# Mutations in a minibinder against a fungal BTB/POZ domain

The target was the BTB (BR-C, ttk and bab)/POZ (Pox virus and Zinc finger) domain from Ceratobasidium sp. AG-Ba.

Target sequence: MQSSSTPAPDAKASSSEDKSSSEFNADNEHKVHFYNDGNIVLNLQGRLFRVHKSVLSLHSRVFSDMFSLALPPSDAEDADEVQLHDDALKFARVLDALYKGM

Starting binder, 89 residues: SNNSNKGYAMISLVYPDGTREYVPVIAKTEKELIEKSIRKAKRLLREKPAIEARIYTLWKGRLEPIALLKKGGEPEQPSVLQDIYERLN

The two are predicted to dock like this:
């Protein structure tokens, strides 16, 4: 009788998945903040977001500074990833606010 | 090769009126880039009326905020969460 509801399989999978993938897929990409038209990847301890430099720069001096760097013409095309040490789930909540407030 | 890949850092000096000044640093190793940038940022904070310096590196295609220095203080790990949160109202 208990098998008619599906909370146990989803709960067990959700419980085992919450540590690694509840908001992130198997490739460590955030399920919401990984946009096809994004122009910068944020790498937070292996957890990936793909977002927009303009959105980040509008709300952050840190990002505004980083994206304002006057880099010499070299292989600088590789400069489309940012390595951060902040908590990825907390950062996802910040991205929620930034993209809602647009 | 490894030695052909030089790294860049940018020191962002923040002044009391909110203006920013950018000072570049170049080095051949990541360790030297970080050490040289911190040393130079400390000197600039002593010599100029800036209240804060932030150091960013570009190494092998990755951007990273490395350090936050306030005038007279020790280097701190910068937090983008705190920076953005303070801007959101």
């Amino acid at each position: 009788m208990q098998s008619s509801s599906t909370p146990a399989p989803d709960a067990k999978a959700s419980s085992s998945e919450d540590k690694s993938s509840s908001e992130f897929n198997a490739d460590n990409e955030h399920k919401v903040h990984f946009y096809n038209d994004g122009n910068i990847v944020l790498n937070l301890q292996g957890r990936l977001f793909r977002v927009h430099k303009s959105v980040l720069s509008l709300h952050s001096r840190v990002f505004s500074d980083m994206f304002s760097l006057a880099l010499p013409p070299s292989d600088a095309e590789d400069a489309d990833e940012v390595q951060l040490h902040d908590d990825a789930l907390k950062f996802a909540r910040v991205l929620d606010a930034l993209y809602k407030g647009m | 090769s490894n030695n052909s890949n030089k790294g860049y850092a940018m020191i962002s000096l923040v002044y009391p009126d909110g203006t920013r000044e950018y000072v570049p640093v170049i080095a051949k190793t990541e360790k030297e880039l970080i050490e040289k940038s911190i040393r130079k940022a400390k000197r600039l904070l002593r010599e100029k009326p800036a209240i804060e310096a932030r150091i960013y590196t570009l190494w092998k295609g990755r951007l990273e905020p490395i350090a936050l220095l306030k005038k007279g203080g020790e280097p701190e790990q910068p937090s983008v969460l705190q920076d953005i949160y303070e801007r959101l109202n």

The site on the target comprised a largely helical stretch from Leu58 to Leu69, the adjoining loop, a strand from Glu81 to Leu84, a loop bearing His85 and Asp86, and a helix bearing Phe91, Val94 and Leu98. All structures and outcomes here were computed, not measured. Each mutant was compared with its parent, the best design up to that point. Mutated positions always belong to the binder.

## Lysine in place of Arg20, phenylalanine in place of Tyr56

Arg20 (strand 2) formed a salt bridge with target Asp65, near target Arg61. Tyr56 (strand 3) lay against target Val62 and Met66 and hydrogen-bonded to Asp65. Predicted affinity was essentially unchanged, and the parent stayed. Lysine preserved the bridge and phenylalanine the packing, so the hydroxyl appeared dispensable.

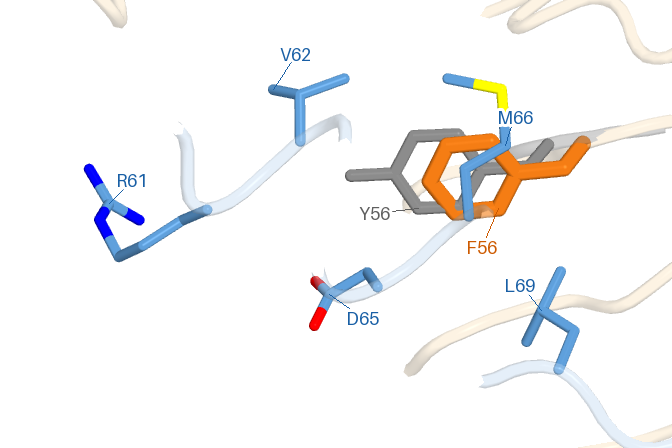
Phenylalanine (orange) in place of Tyr56 (gray), with target Val62, Asp65, Met66 and Leu69 (blue). Throughout, dashed lines are the polar contacts of just the one model drawn; the description keeps to bonds found in a majority of the models.

## Leucine in place of Arg20, tyrosine in place of Arg54

Arg20 paired with target Asp65, while Arg54 (strand 3) only grazed target Val62 and Asp65. Computed binding went down sharply. Tyr54 packed against Val62, but Leu20 scarcely reached Asp65. Removing two positive charges near this aspartate was a plausible cause.

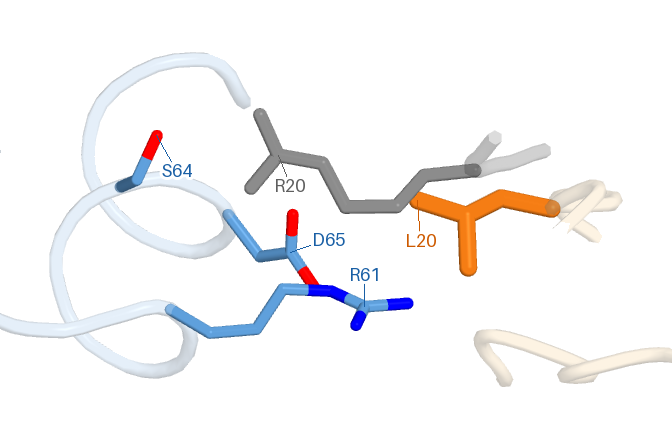
Leucine in place of Arg20, with target Arg61, Ser64 and Asp65.

## Arginine in place of Leu58, phenylalanine in place of Trp59

In strand 3, Leu58 rested on target Leu71 and Ala79, and Trp59 made no lasting contact. The mutant ranked better and became the parent. Arg58 only brushed the target around Leu69, Leu71 and Glu77, and Phe59 made no steady contact. A positive charge may have suited this acidic loop, but the contacts did not explain the gain.

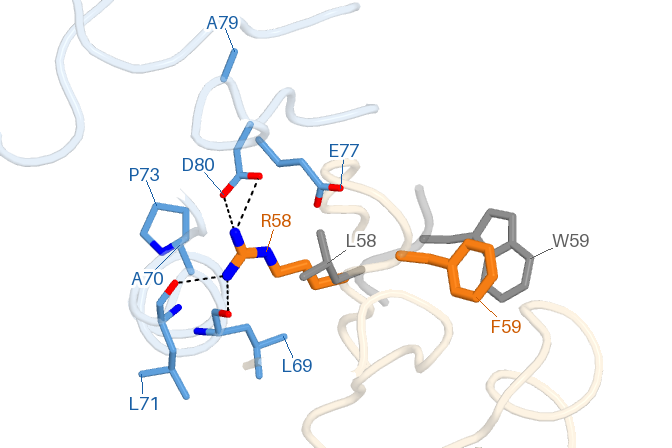
Arginine in place of Leu58 and phenylalanine in place of Trp59, with target Leu71, Glu77, Ala79 and Asp80.

## Methionine in place of Tyr56, glutamine in place of Ile84

Tyr56 covered target Val62, Asp65 and Met66, and Ile84 (helix 2) met target Ser60, Phe63, Val94 and Leu98. The modelled interaction got weaker. The pose shifted: Met56 retained only Met66, while Gln84 touched Val94 and hydrogen-bonded to the backbone of target His59. Reduced nonpolar packing at either position could have been responsible.

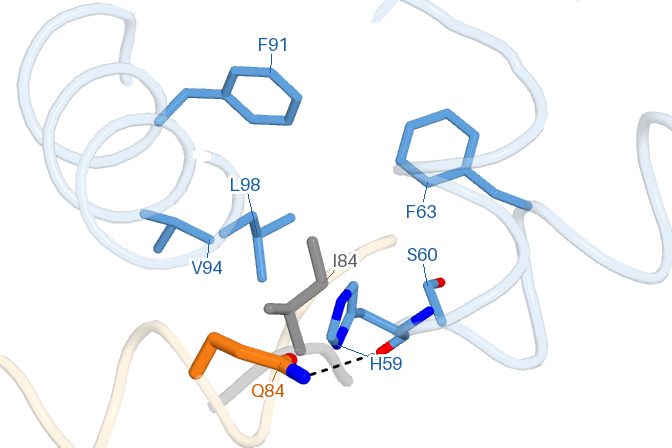
Glutamine in place of Ile84, with target His59, Phe63, Val94 and Leu98.

## Valine in place of Arg62, glutamine in place of Arg87

Arg62 (strand 4) leaned on target Gln83. Arg87 (helix 2) touched target His59 and hydrogen-bonded to the backbone of target Leu58. The mutant ranked level with the parent, which was retained. Both replacements made only glancing contact, suggesting that neither arginine was essential.

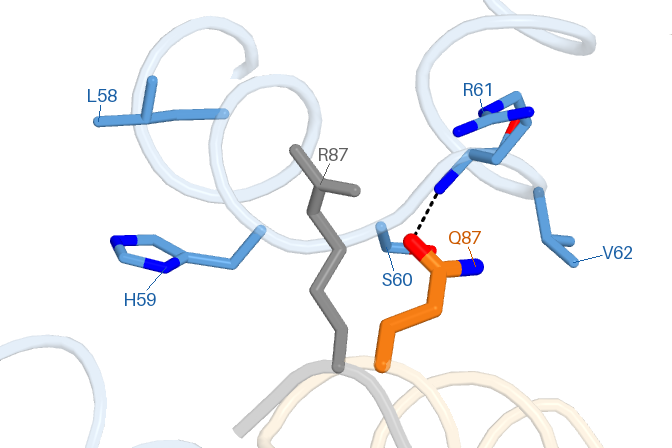
Glutamine in place of Arg87, with target Leu58, His59 and Arg61.

## Threonine in place of Val80, methionine in place of Arg87

Val80 (helix 2) nestled among target Val62, Phe63, Leu84 and Phe91, and Arg87 lay by target His59. Predicted affinity decreased. Met87 still touched His59, whereas Thr80 hydrogen-bonded to target Asp86 but lost Leu84 and Phe91. Since position 87 had tolerated glutamine, a hydroxyl in a hydrophobic pocket was the likelier cause.

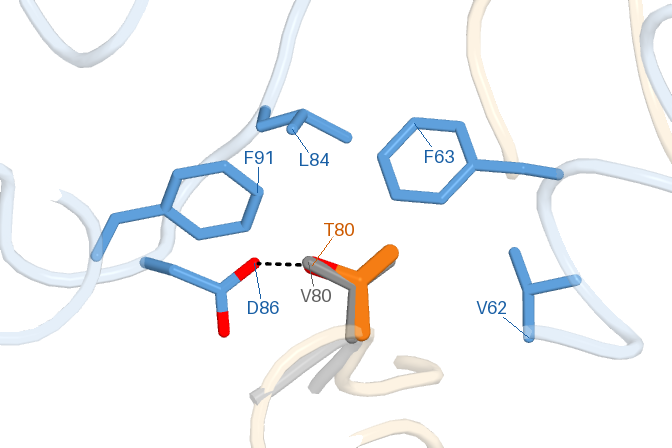
Threonine in place of Val80, with target Val62, Phe63, Leu84, Asp86 and Phe91.

## Arginine in place of Ser12, isoleucine in place of Leu81

Ser12 (strand 1) hydrogen-bonded to target Asp65, and Leu81 (helix 2) contacted target Asp86, Lys90, Phe91 and Val94. This was a better predicted binder, and both mutations were carried forward. Ile81 kept the same partners, and Arg12 took over the Asp65 salt bridge from binder Arg20. Either the new pairing or a subtly closer fit might have helped.

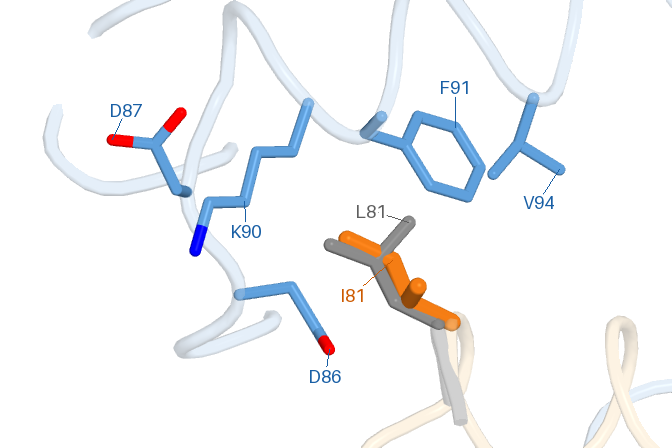
Isoleucine in place of Leu81, with target Asp86, Lys90, Phe91 and Val94.

## Valine in place of Met10, threonine in place of Glu64

Met10 (strand 1) touched target Ala70 and Leu71. Glu64 (strand 4) lay along target Gln83 and hydrogen-bonded to His85. The mutant ranked worse. Val10 still found target Leu69 and Leu71, but Thr64 lost the His85 bond, perhaps because it was too short.

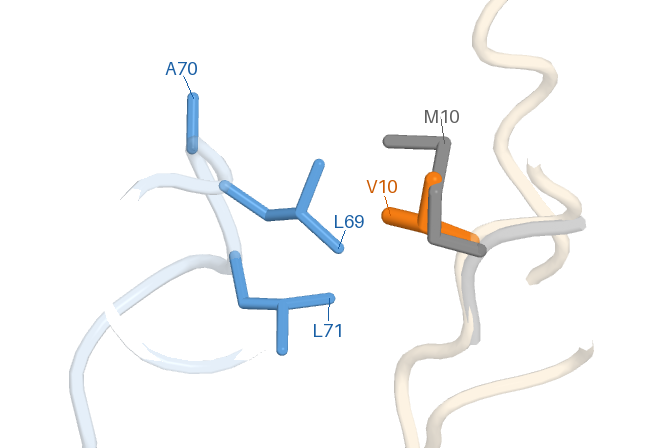
Valine in place of Met10, with target Leu69, Ala70 and Leu71.

## Leucine in place of Tyr8, phenylalanine in place of Tyr56

Tyr8 (strand 1) rested on target Leu71 and Pro72, and Tyr56 on target Val62, Asp65 and Met66. Computed binding went down. Leu8 hardly reached Pro72, and Phe56 exchanged Val62 for Leu69 and lost the Asp65 hydrogen bond. Phe56 had been tolerated earlier, which cast more suspicion on position 8.

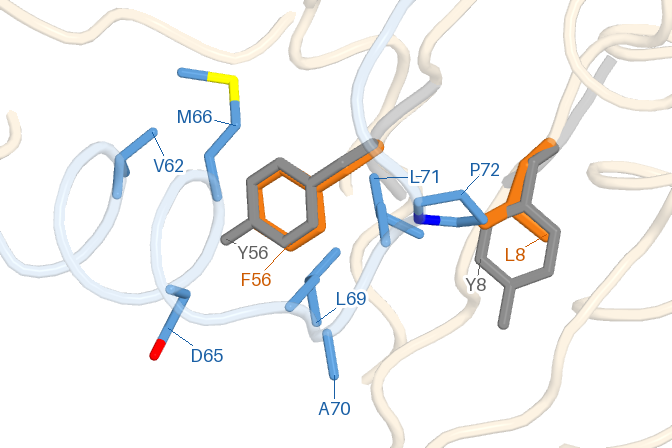
Leucine in place of Tyr8 and phenylalanine in place of Tyr56, with target Asp65, Met66, Leu71 and Pro72.

## Tryptophan in place of Tyr22, phenylalanine in place of Leu63

Tyr22 (strand 2) touched target Leu69. Leu63 (strand 4) contacted target Phe67, Ala79 and Val82, pairing its backbone with Glu81 and Gln83. Predicted affinity held steady, so the parent stayed. Trp22 added contact with target Asp65, and Phe63 met target Met66, Leu69 and Val82 with the strand pairing intact. Larger rings apparently fitted without benefit.

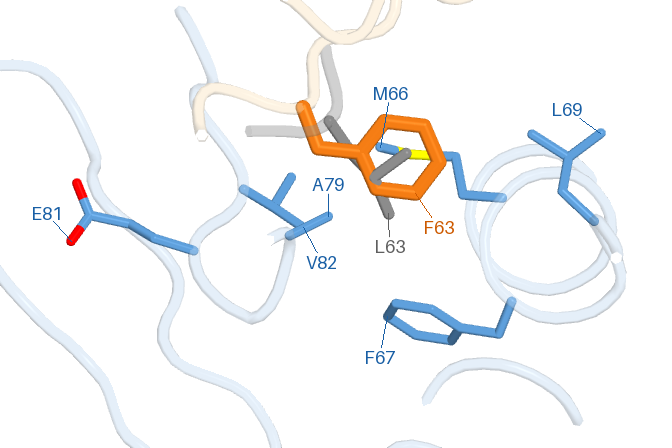
Phenylalanine in place of Leu63, with target Met66, Phe67, Leu69 and Val82.

## Phenylalanine in place of Arg62, glycine in place of Pro65

In strand 4, Arg62 touched target Gln83, and Pro65 fitted against target Val62, Met66 and Leu84. The mutant was a far poorer predicted binder. No reliable pose emerged. Glycine may have removed packing and loosened the strand, although an effect of Phe62 could not be excluded.

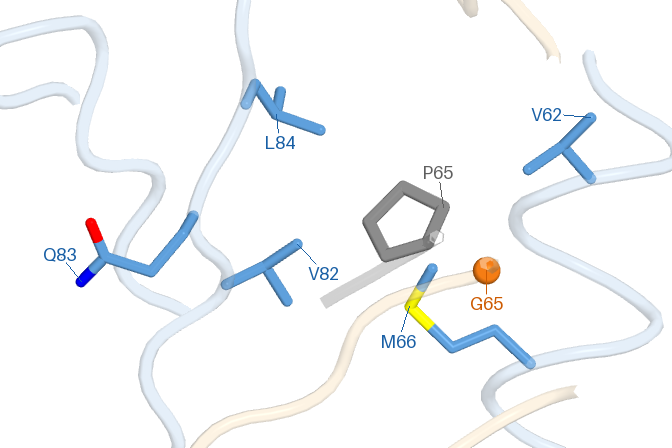
Glycine in place of Pro65, with target Val62, Met66 and Leu84.

## Alanine in place of Tyr22 and of Leu88

Tyr22 lay on target Leu69, and Leu88 (helix 2) on target Leu98. The modelled interaction got stronger, making this the new parent. Neither alanine held a target contact, but binder Arg20 regained its bridge to target Asp65 alongside binder Arg12. Trimming the neighbouring tyrosine possibly made room for this.

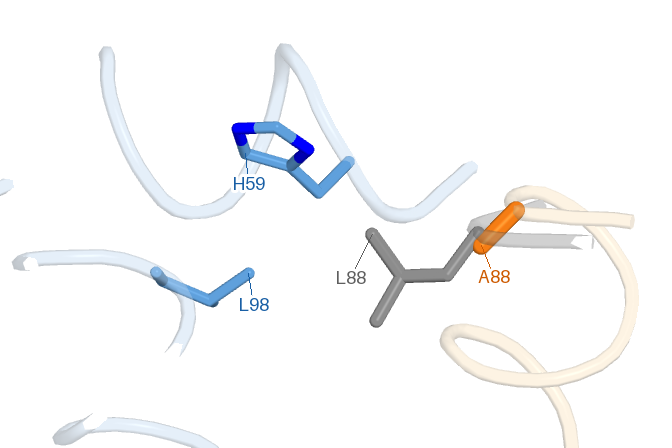
Alanine in place of Leu88, with target His59 and Leu98.

## Tryptophan in place of Arg20, phenylalanine in place of Leu63

Arg20 bridged to target Asp65, and Leu63 contacted target Met66, Leu69 and Val82. Predicted affinity decreased greatly. Trp20 had no stable partner, while Phe63 kept Met66, Val82 and the strand pairing. With Phe63 and Lys20 previously tolerated, the lost charge at position 20 was the probable cause.

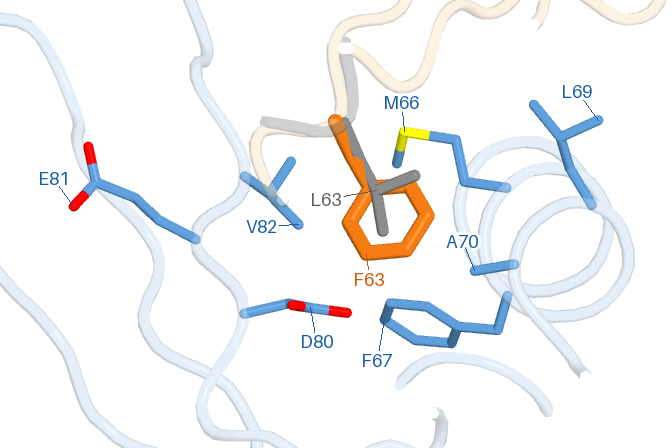
Phenylalanine in place of Leu63, with target Met66, Ala70 and Val82.

## Valine in place of Tyr56, phenylalanine in place of Arg58

Tyr56 spanned target Val62, Asp65 and Met66. Arg58 by now lay along target Leu69 and Leu71 and formed a salt bridge with Asp80. The mutant ranked worse. Val56 reached only Met66, and Phe58 touched target Leu71 and Ala79 without the bridge. Either loss could have mattered.

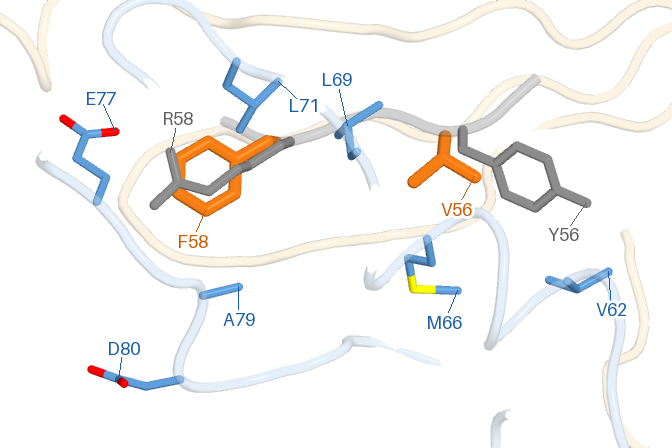
Valine in place of Tyr56 and phenylalanine in place of Arg58, with target Val62, Met66, Leu71 and Asp80.

## Serine in place of Arg12, lysine in place of Gly61

Arg12 bridged to target Asp65, and Gly61, in a loop, paired with the backbone of target Glu81. Computed binding barely moved, and the parent was kept. Ser12 hydrogen-bonded to Asp65, and Lys61 preserved the backbone bond. Arginine at position 12 thus seemed optional, unless the lysine compensated.

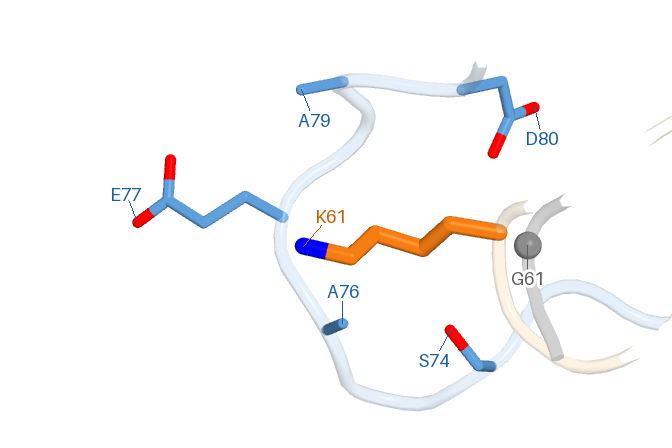
Lysine in place of Gly61, with target Glu77, Ala79 and Asp80.

## Leucine in place of Val80, threonine in place of Ile84

Val80 occupied the pocket of target Val62, Phe63, Leu84 and Phe91, and Ile84 met target Ser60, Val94 and Leu98. The modelled interaction got much weaker. Leu80 lost Phe91 and its packing on target Asp86, and Thr84 lost Ser60. This surface probably required both a precise shape and nonpolar side chains.

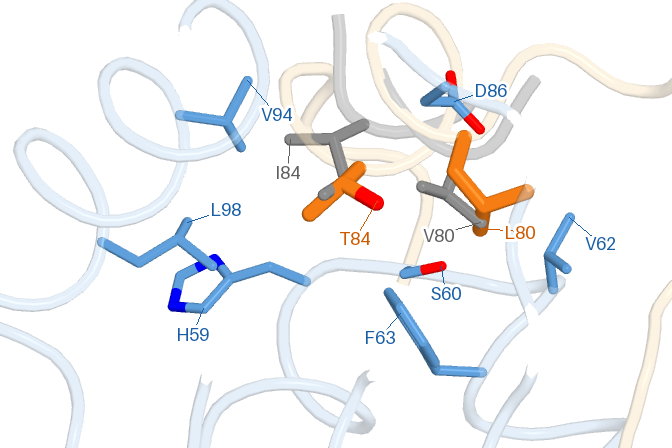
Leucine in place of Val80 and threonine in place of Ile84, with target Ser60, Val62, Phe63 and Val94.

## Glutamine in place of Arg62, arginine in place of Asp83

Arg62 touched target Gln83. Asp83 (helix 2) hydrogen-bonded to target Ser60 and the backbone of Arg61 and Val62. The mutant ranked far worse and could not be placed with confidence. Aspartate suits the exposed amides at the start of a helix, so charge reversal there was the likely cause, particularly as position 62 had tolerated valine.

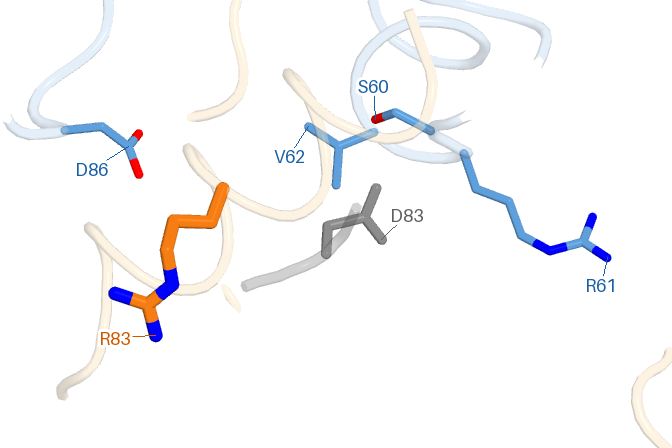
Arginine in place of Asp83, overlaid on the parent's pose, with target Ser60, Arg61 and Val62.

## Valine in place of Pro65, glutamate in place of Asp83

Pro65 contacted target Val62, Met66 and Leu84, and Asp83 capped the target helix beside Ser60. Predicted affinity remained similar, and the parent stood. Val65 kept Val62 and Met66, while Glu83 kept the bonds to Ser60 and the Arg61 backbone. Conserving each side chain's character appeared sufficient.

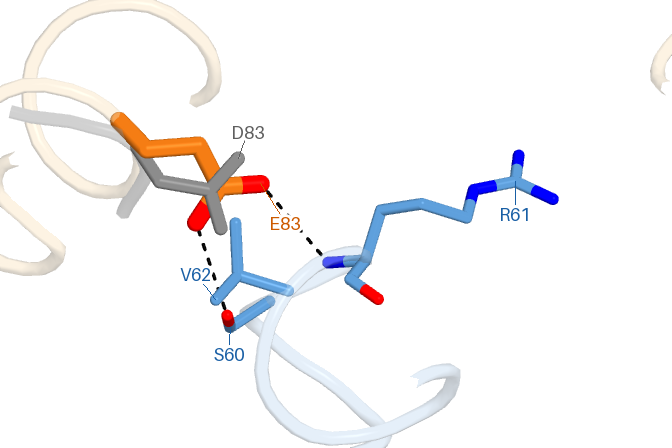
Glutamate in place of Asp83, with target Ser60, Arg61 and Val62.

## The final design

The best design carried Arg12, Ala22, Arg58, Phe59, Ile81 and Ala88. It ranked far better than the starting binder, with a confidently predicted interface.

Final sequence: SNNSNKGYAMIRLVYPDGTREAVPVIAKTEKELIEKSIRKAKRLLREKPAIEARIYTRFKGRLEPIALLKKGGEPEQPSVIQDIYERAN

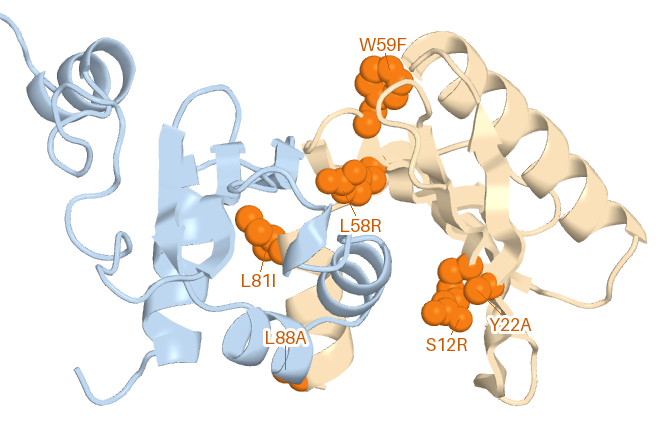
The final complex, with the target pale blue, the binder pale orange and side chains differing from the start as orange spheres.

## What the target wants from a binder

Because mutations came in pairs, individual preferences remained inferences. The predictions favored a binder helix with valine at 80 and isoleucines at 81 and 84 against the target's hydrophobic patch around Phe63, Phe91 and Val94, plus an acidic residue at 83 beside target Ser60.

On the binder's sheet, they favored a positive charge at 20 for target Asp65, an aromatic ring at 56 over target Met66, and arginine at 58 near target Asp80. Backbone pairing with target Glu81 and Gln83 was accompanied by a large hydrophobe at 63, glutamate at 64, and proline or valine at 65. Tyr8 seemed worth keeping, whereas positions 22 and 88 needed no bulk.

The predictions disfavored mutants with hydrophobic residues at 20, nonaromatic residues at 56, glycine at 65, leucine at 80, polar residues at 80 or 84, or a positive charge at 83.